# Mutating a nanobody against microsporidian LSm1

The target was the U6 snRNA-associated Sm-like protein LSm1 from Microsporidia. The nanobody's site combined a largely hydrophobic surface of β-strands with the N-terminus and loops carrying acidic residues.

Target sequence: MASGDFDDTRDYEKYLEQEVVVMLRDGRYLYGVMKSFDQFNSVTLDGVIERIFHDTRYAERRHELFIIRGENITMIGLSPPDVEEGLEQADFWALKNEILGL

Starting nanobody: QLQLVESGGGLVQPGGSLRLSCAASGFPLKFYDIAWVRQPHGKGLEYIATIFVISVFKWYSDSVKGRFTISRDNAKNTLYLQMNSLKPEDTAMYYCARLKSYDEEPEIAYKGQGTQVTVSS

The two are predicted to dock like this:
């Protein structure tokens, strides 16, 4: 899926030291501060919040540092980690299992 | 009970513009990935634009990128597609669709009845 509102060249320099949200190919979202990227578009995030969304619910897990291979990134955008009002927080593994049909 | 109602289609000359609307009832649009899809007569469905639950993210197919803009008005629970620089090949029935949970391949959970767009001189 090509980025609609973002540059397809993946010029990540503007994201360095900024709060970002990364959409992964598997439907997860990672929020954090981008600390580095390489020539293969792999990205290091610090202070990471991993989120999944299903219907009116979301769930999250926290990580200190996350390295993301560029091939797993669908899109990146500038975003603080705020959650849309009205979403209900659920247990991470319960929601993930529901999404996977388990 | 869930409904998606498309409107705003019509006949327009090449180079013209139209704005499609999709009014949703029974669920709030802002919590779902919502797409515009189109079906030319006698052809399959083509996904053309998606607005994601994390709405900083929007996706457009190469066939419409730069010409079409997807947007959402949460207060009116309405999705829009602004179509500029229309071409004869944009002629199709246009649907809005609530997608299932995002994974490698999006699937349609609900779809409206559609609105016809015809671009011809």
């Amino acid at each position: 899926m090509a980025s609609g509102d973002f540059d397809d060249t993946r010029d990540y320099e503007k994201y360095l030291e900024q709060e970002v949200v990364v959409m992964l190919r598997d439907g997860r979202y990672l929020y954090g501060v981008m600390k580095s990227f390489d020539q293969f578009n792999s990205v290091t995030l610090d202070g990471v919040i991993e989120r999944i969304f299903h219907d009116t619910r979301y769930a999250e897990r926290r990580h200190e540092l996350f390295i993301i291979r560029g091939e797993n990134i669908t899109m990146i955008g500038l975003s603080p980690p705020d959650v849309e009002e009205g979403l209900e927080q659920a247990d991470f593994w319960a929601l993930k299992n529901e999404i996977l049909g388990l | 009970q869930l409904q998606l109602v498309e409107s705003g289609g019509g006949l327009v000359q090449p180079g013209g513009s139209l704005r499609l609307s999709c009014a949703a009832s029974g669920f709030p649009l802002k919590f779902y990935d919502i797409a515009w899809v189109r079906q030319p007569h006698g052809k399959g469905l083509e996904y053309i634009a998606t607005i994601f639950v994390i709405s900083v993210f929007k996706w457009y197919s190469d066939s419409v990128k730069g010409r079409f803009t997807i947007s959402r008005d949460n207060a009116k629970n309405t999705l829009y597609l602004q179509m500029n620089s229309l071409k004869p090949e944009d002629t199709a029935m246009y649907y809005c669709a609530r997608l299932k949970s995002y994974d490698e391949e999006p699937e349609i959970a609900y779809k409206g009845q559609g609105t016809q767009v015809t671009v011809s001189s």

Nothing here was measured: all structures and outcomes were computed. Numbering is sequential along each chain, not an antibody scheme.

In the starting model, binder Phe52, Ile54 and Phe57 lay across the strand patch around target Val21, Met23, Tyr29 and Met75, while binder Val53 met target Phe53. Binder Lys30, Phe31 and Tyr32 faced the loops bearing target Asp55, Thr56, Glu84 and Leu87. Each variant was made from the best design so far, called the parent.

## Variant 1: Phe31His and Glu104Thr

Phe31His with Glu104Thr scored below the starting design. Binder Phe31 had rested against target Thr56, Glu84, Gly86 and Leu87, while binder Glu104 only grazed target Arg25. The variant could not be placed reliably, so contacts did not explain the loss.

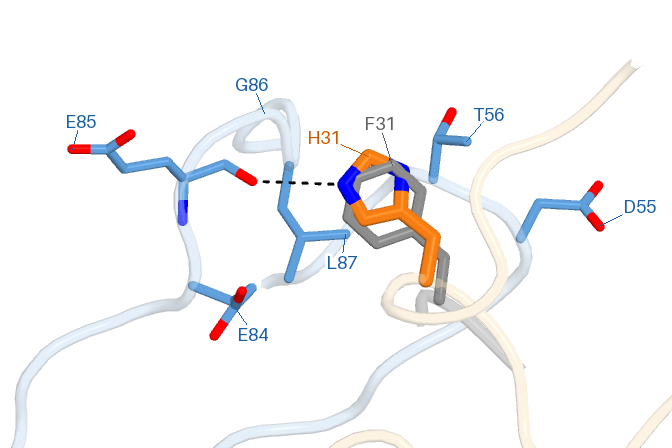
Phe31His, with the old side chain in gray, the new one in orange, and target residues including Thr56, Glu84 and Leu87 in blue. The close-ups each come from a single predicted structure, whose polar contacts are dashed; only those that persist from model to model count as bonds in the text.

## Variant 2: Ile54Val and Asp103Gly

Together, Ile54Val and Asp103Gly were predicted to boost binding greatly. The smaller Val54 kept isoleucine's contacts with target Val21, Tyr29 and Phe53. Binder Asp103 had brushed target Arg25, whereas glycine made no lasting contact, and neighbouring binder Tyr102 left target Met1 and gained Ile99.

Valine may have fitted the strands more comfortably, or glycine may have freed the loop and removed a negative charge near an acidic target. Neither was tested alone, and both were carried into the new parent.

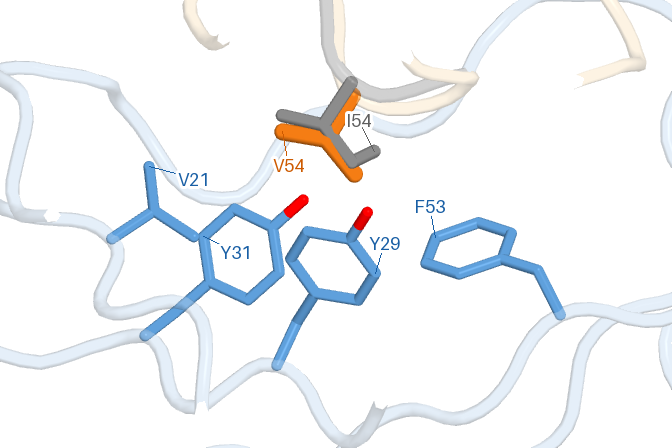
Ile54Val beside target Val21, Tyr29, Tyr31 and Phe53.

## Variant 3: Val53Trp

The predicted effect of Val53Trp was strongly negative. Tryptophan kept the contact with target Phe53 and added packing and a hydrogen bond to target Tyr29. However, binder Val54 lost target Val21 and Phe53, and binder Lys30 lost a hydrogen bond to the backbone of target Glu85. The bulky indole probably made its contacts by displacing its neighbours.

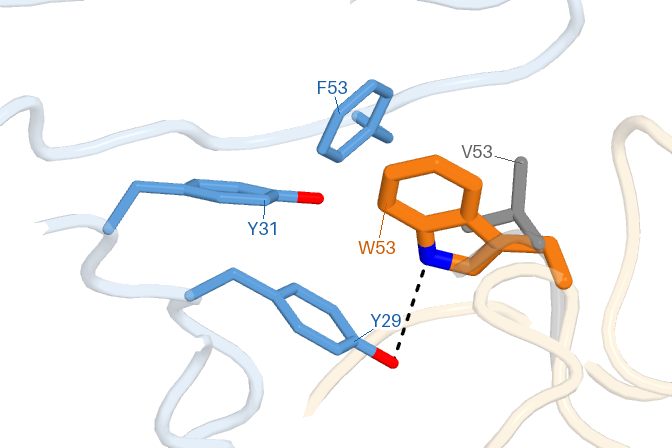
Val53Trp with target Tyr29, Tyr31 and Phe53.

## Variant 4: Val54Ala and Phe57Leu

Val54Ala plus Phe57Leu gave a poorer predicted binder. Alanine no longer reached target Phe53, and leucine lost target Val22 while keeping the other strand contacts. New interactions elsewhere, including a salt bridge from binder Arg72 to target Glu84, did not compensate. Shrinking both side chains plausibly left the hydrophobic patch less well covered.

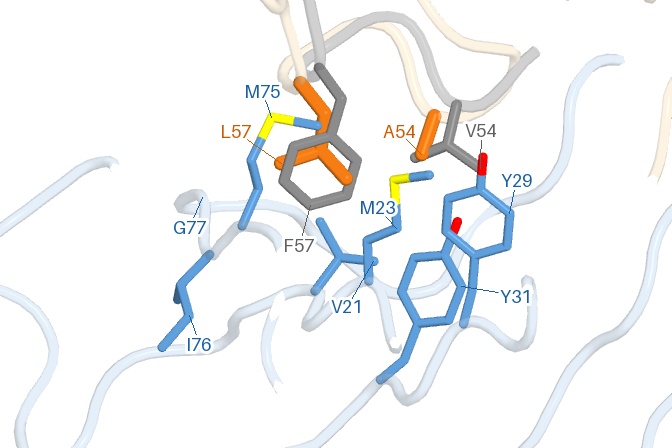
Val54Ala and Phe57Leu among target Val21, Met23, Tyr29, Met75 and Ile76.

## Variant 5: Phe52Trp and Phe57Tyr

With Phe52Trp and Phe57Tyr, the design scored far below the parent. Both phenylalanines had lain against target Met23 and Met75, and no dependable binding geometry emerged for their replacements. Extra bulk and a hydroxyl may have been hard to fit on this nonpolar surface.

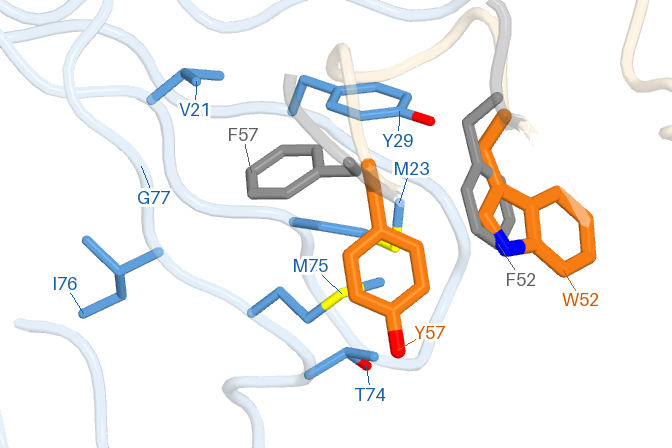
Phe52Trp and Phe57Tyr, laid onto the parent's pose, near target Val21, Met23, Tyr29 and Met75.

## Variant 6: Phe31Thr and Tyr102Asp

Phe31Thr and Tyr102Asp were jointly predicted to diminish binding. Threonine kept target Thr56 and Leu87 and hydrogen-bonded to the backbone of Asp55, but lost Gly86. Aspartate gave up tyrosine's contact with target Ile99. Reduced packing or the added negative charge could have been responsible.

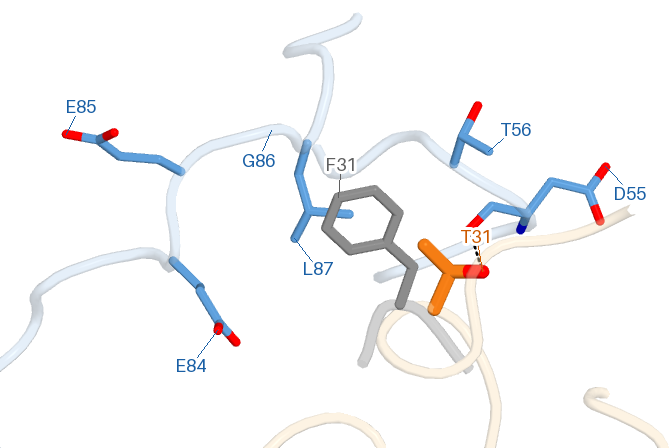
Phe31Thr next to target Asp55, Thr56, Gly86 and Leu87.

## Variant 7: Phe31Asn

Phe31Asn alone made a much poorer predicted binder. Asparagine still touched target Thr56 and Leu87 but no longer Gly86. Glycine leaves backbone exposed for a flat ring to lie against, and a small polar amide probably could not provide the same cover.

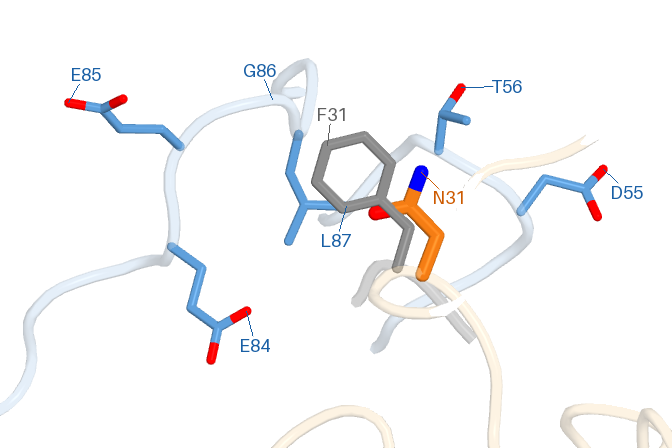
Phe31Asn facing target Thr56, Gly86 and Leu87.

## Variant 8: Phe57Glu and Tyr102His

Combining Phe57Glu with Tyr102His had a large negative predicted effect. In the parent, binder Phe57 spanned target Val21, Val22, Met23, Tyr29, Met75 and Ile76, and binder Tyr102 met target Ile99. The variant's placement was uncertain. Burying a carboxylate among hydrophobic residues is costly, which made glutamate the likelier cause, though it was not isolated.

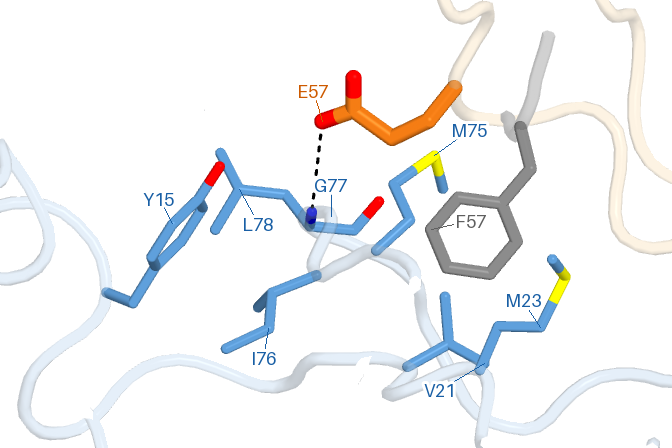
Phe57Glu with target Val21, Met23, Met75 and Ile76.

## Variant 9: Phe31Thr and Val53Phe

The pairing of Phe31Thr and Val53Phe scored far below the parent. It removed the ring beside target Gly86 and Leu87 and enlarged the side chain facing target Phe53. There was no trustworthy pose to inspect, so crowding like that suspected for tryptophan remained a guess.

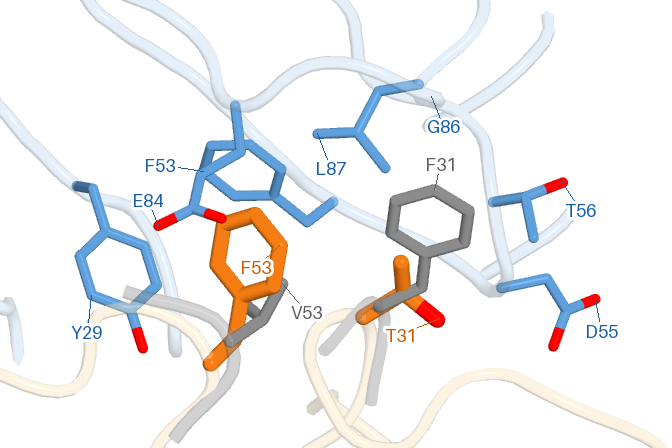
Phe31Thr and Val53Phe near target Tyr29, Phe53, Thr56 and Leu87.

## Variant 10: Phe31His and Phe52Pro

Predicted binding diminished with Phe31His and Phe52Pro. Histidine retained target Thr56, Gly86 and Leu87 and added a hydrogen bond to the backbone of Glu85. Proline kept target Met23 but lost Met75, and it may also have constrained the binder's backbone unfavourably.

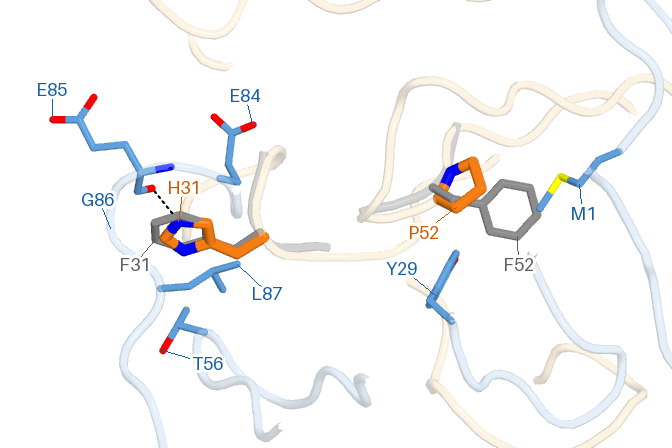
Phe31His and Phe52Pro with target Met1, Tyr29, Thr56, Glu85 and Leu87.

## Variant 11: Phe31His

By itself, Phe31His scored about level with the parent and was not carried forward. The imidazole preserved packing against target Thr56, Gly86 and Leu87, with hydrogen bonds to Thr56 and the Glu85 backbone. Another flat ring could apparently stand in for phenylalanine. This pointed to Phe52Pro as the liability in variant 10 and, less securely because the parent differed, to Glu104Thr in variant 1.

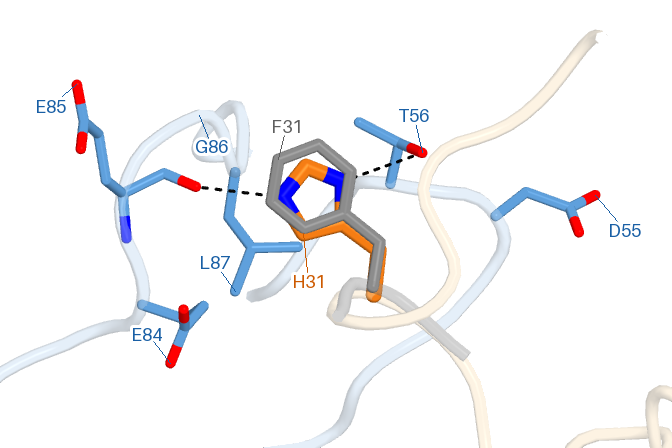
Phe31His beside target Thr56, Glu85, Gly86 and Leu87.

## Variant 12: Val53Ile

For Val53Ile, the predicted effect was positive. Isoleucine held on to target Phe53 and also reached target Tyr29. Tryptophan had reached that tyrosine too, but here binder Val54 kept its own contacts, suggesting that one extra carbon filled the available space without crowding. This variant became the parent.

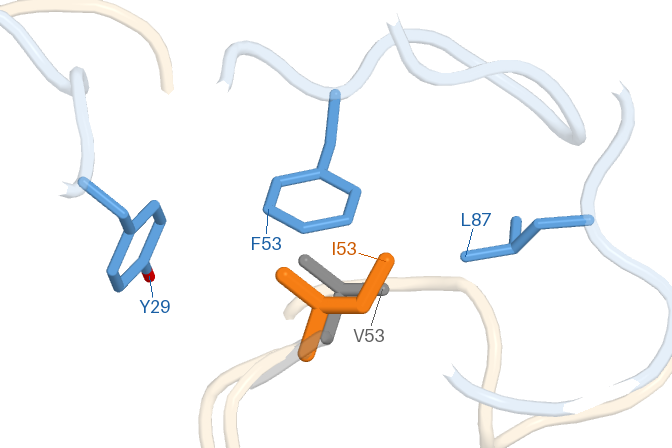
Val53Ile with target Tyr29, Phe53 and Leu87.

## Variant 13: Phe31Leu and Tyr32Arg

Phe31Leu with Tyr32Arg was predicted to diminish binding sharply. Arginine kept tyrosine's contact with target Asp55 and formed a salt bridge to it. Leucine retained target Gly86 and Leu87 but lost Thr56, Glu84 and Glu85. The new charge pair seemingly could not offset the loss of aromatic packing, although either mutation could have contributed.

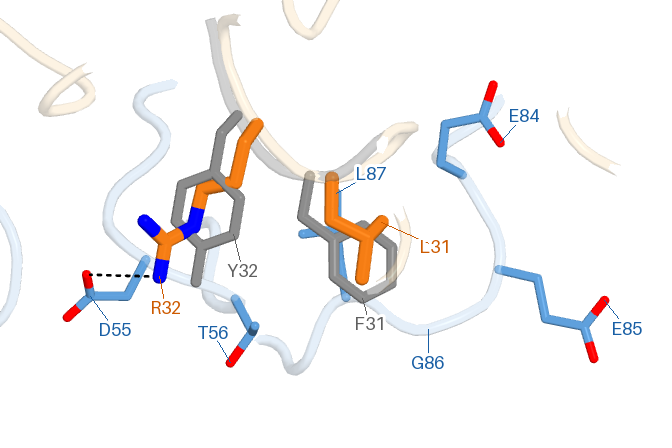
Phe31Leu and Tyr32Arg facing target Asp55, Thr56, Glu84 and Leu87.

## Variant 14: Phe57Tyr and Glu105Asp

Phe57Tyr and Glu105Asp produced a far poorer predicted binder, with no reliable placement on the target. Binder Glu105 had made no consistent contact, whereas binder Phe57 sat at the centre of the strand patch. As in variant 5, a poorly accommodated hydroxyl was a plausible cause, though aspartate might have altered its own loop.

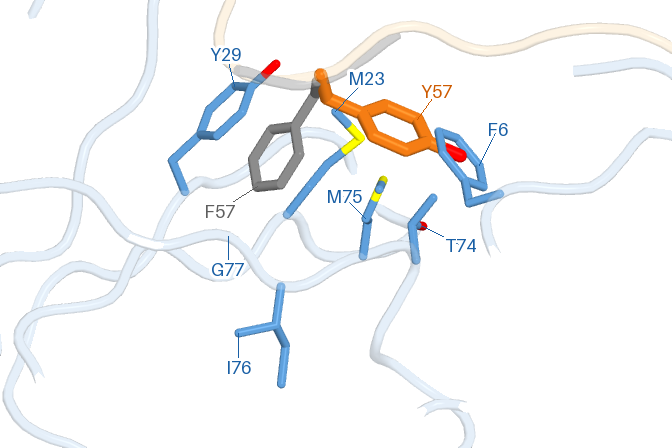
Phe57Tyr, laid onto the parent's pose, near target Met23, Tyr29, Met75 and Ile76.

## Variant 15: Phe52Leu and Ser101Thr

The design carrying Phe52Leu and Ser101Thr scored far below the parent. Leucine stayed against target Met23 but lost Met1, while binder position 101 had no stable partner before or after. Aromatic rings pack well against methionine, so losing the ring may have mattered, but an indirect effect of threonine could not be excluded.

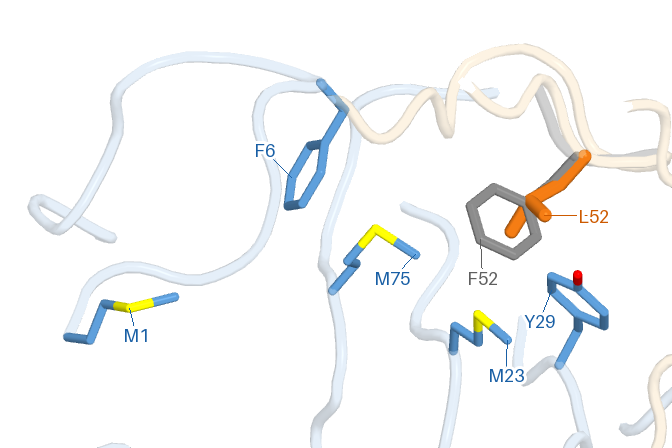
Phe52Leu among target Met1, Met23 and Met75.

## Variant 16: Tyr102Arg

Tyr102Arg left predicted binding essentially unchanged, and the parent was kept. Arginine lost the contact with target Ile99 and found no lasting replacement. That contact therefore appeared dispensable, making its loss an unlikely explanation for variant 6.

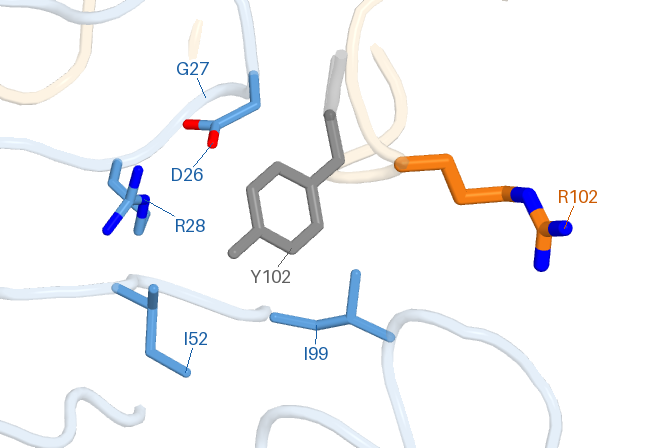
Tyr102Arg near target Asp26, Gly27, Arg28 and Ile99.

## The final design and what the target wants

The best design was variant 12, carrying Val53Ile, Ile54Val and Asp103Gly. It scored far above the start, although its interface was predicted with only moderate confidence.

Final nanobody: QLQLVESGGGLVQPGGSLRLSCAASGFPLKFYDIAWVRQPHGKGLEYIATIFIVSVFKWYSDSVKGRFTISRDNAKNTLYLQMNSLKPEDTAMYYCARLKSYGEEPEIAYKGQGTQVTVSS

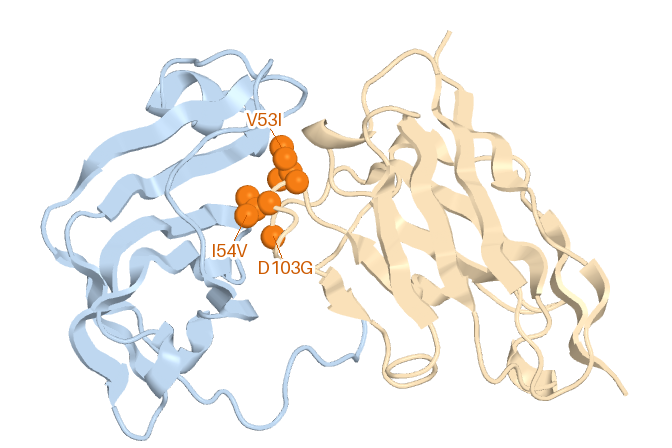
The final complex, with the target in pale blue, the binder in pale orange and the side chains that differ from the start as orange spheres.

The predictions favoured a closely fitted hydrophobic centre at binder positions 52, 53, 54 and 57. Phe52 lay against target methionines and Phe57 spanned the strands, and every replacement of either fared worse, though always alongside another mutation. Beside target Tyr29 and Phe53, medium-sized branched side chains did best: isoleucine at binder position 53 and valine at 54, whose contribution was never separated from that of Gly103.

At the target's loops, the models favoured a flat ring, phenylalanine or histidine, at binder position 31. Binder position 102 tolerated losing its ring to arginine. Salt bridges from binder Lys30, Lys65, Arg98 and Glu104 to target Glu84, Asp5, Asp55 and Arg25, respectively, surrounded the centre, but none was tested alone.

The predictions argued against large aromatics at binder position 53, small polar side chains at 31 and, more tentatively, polar groups at 57. Extra hydrogen bonds or salt bridges did not rescue variants that gave up central packing.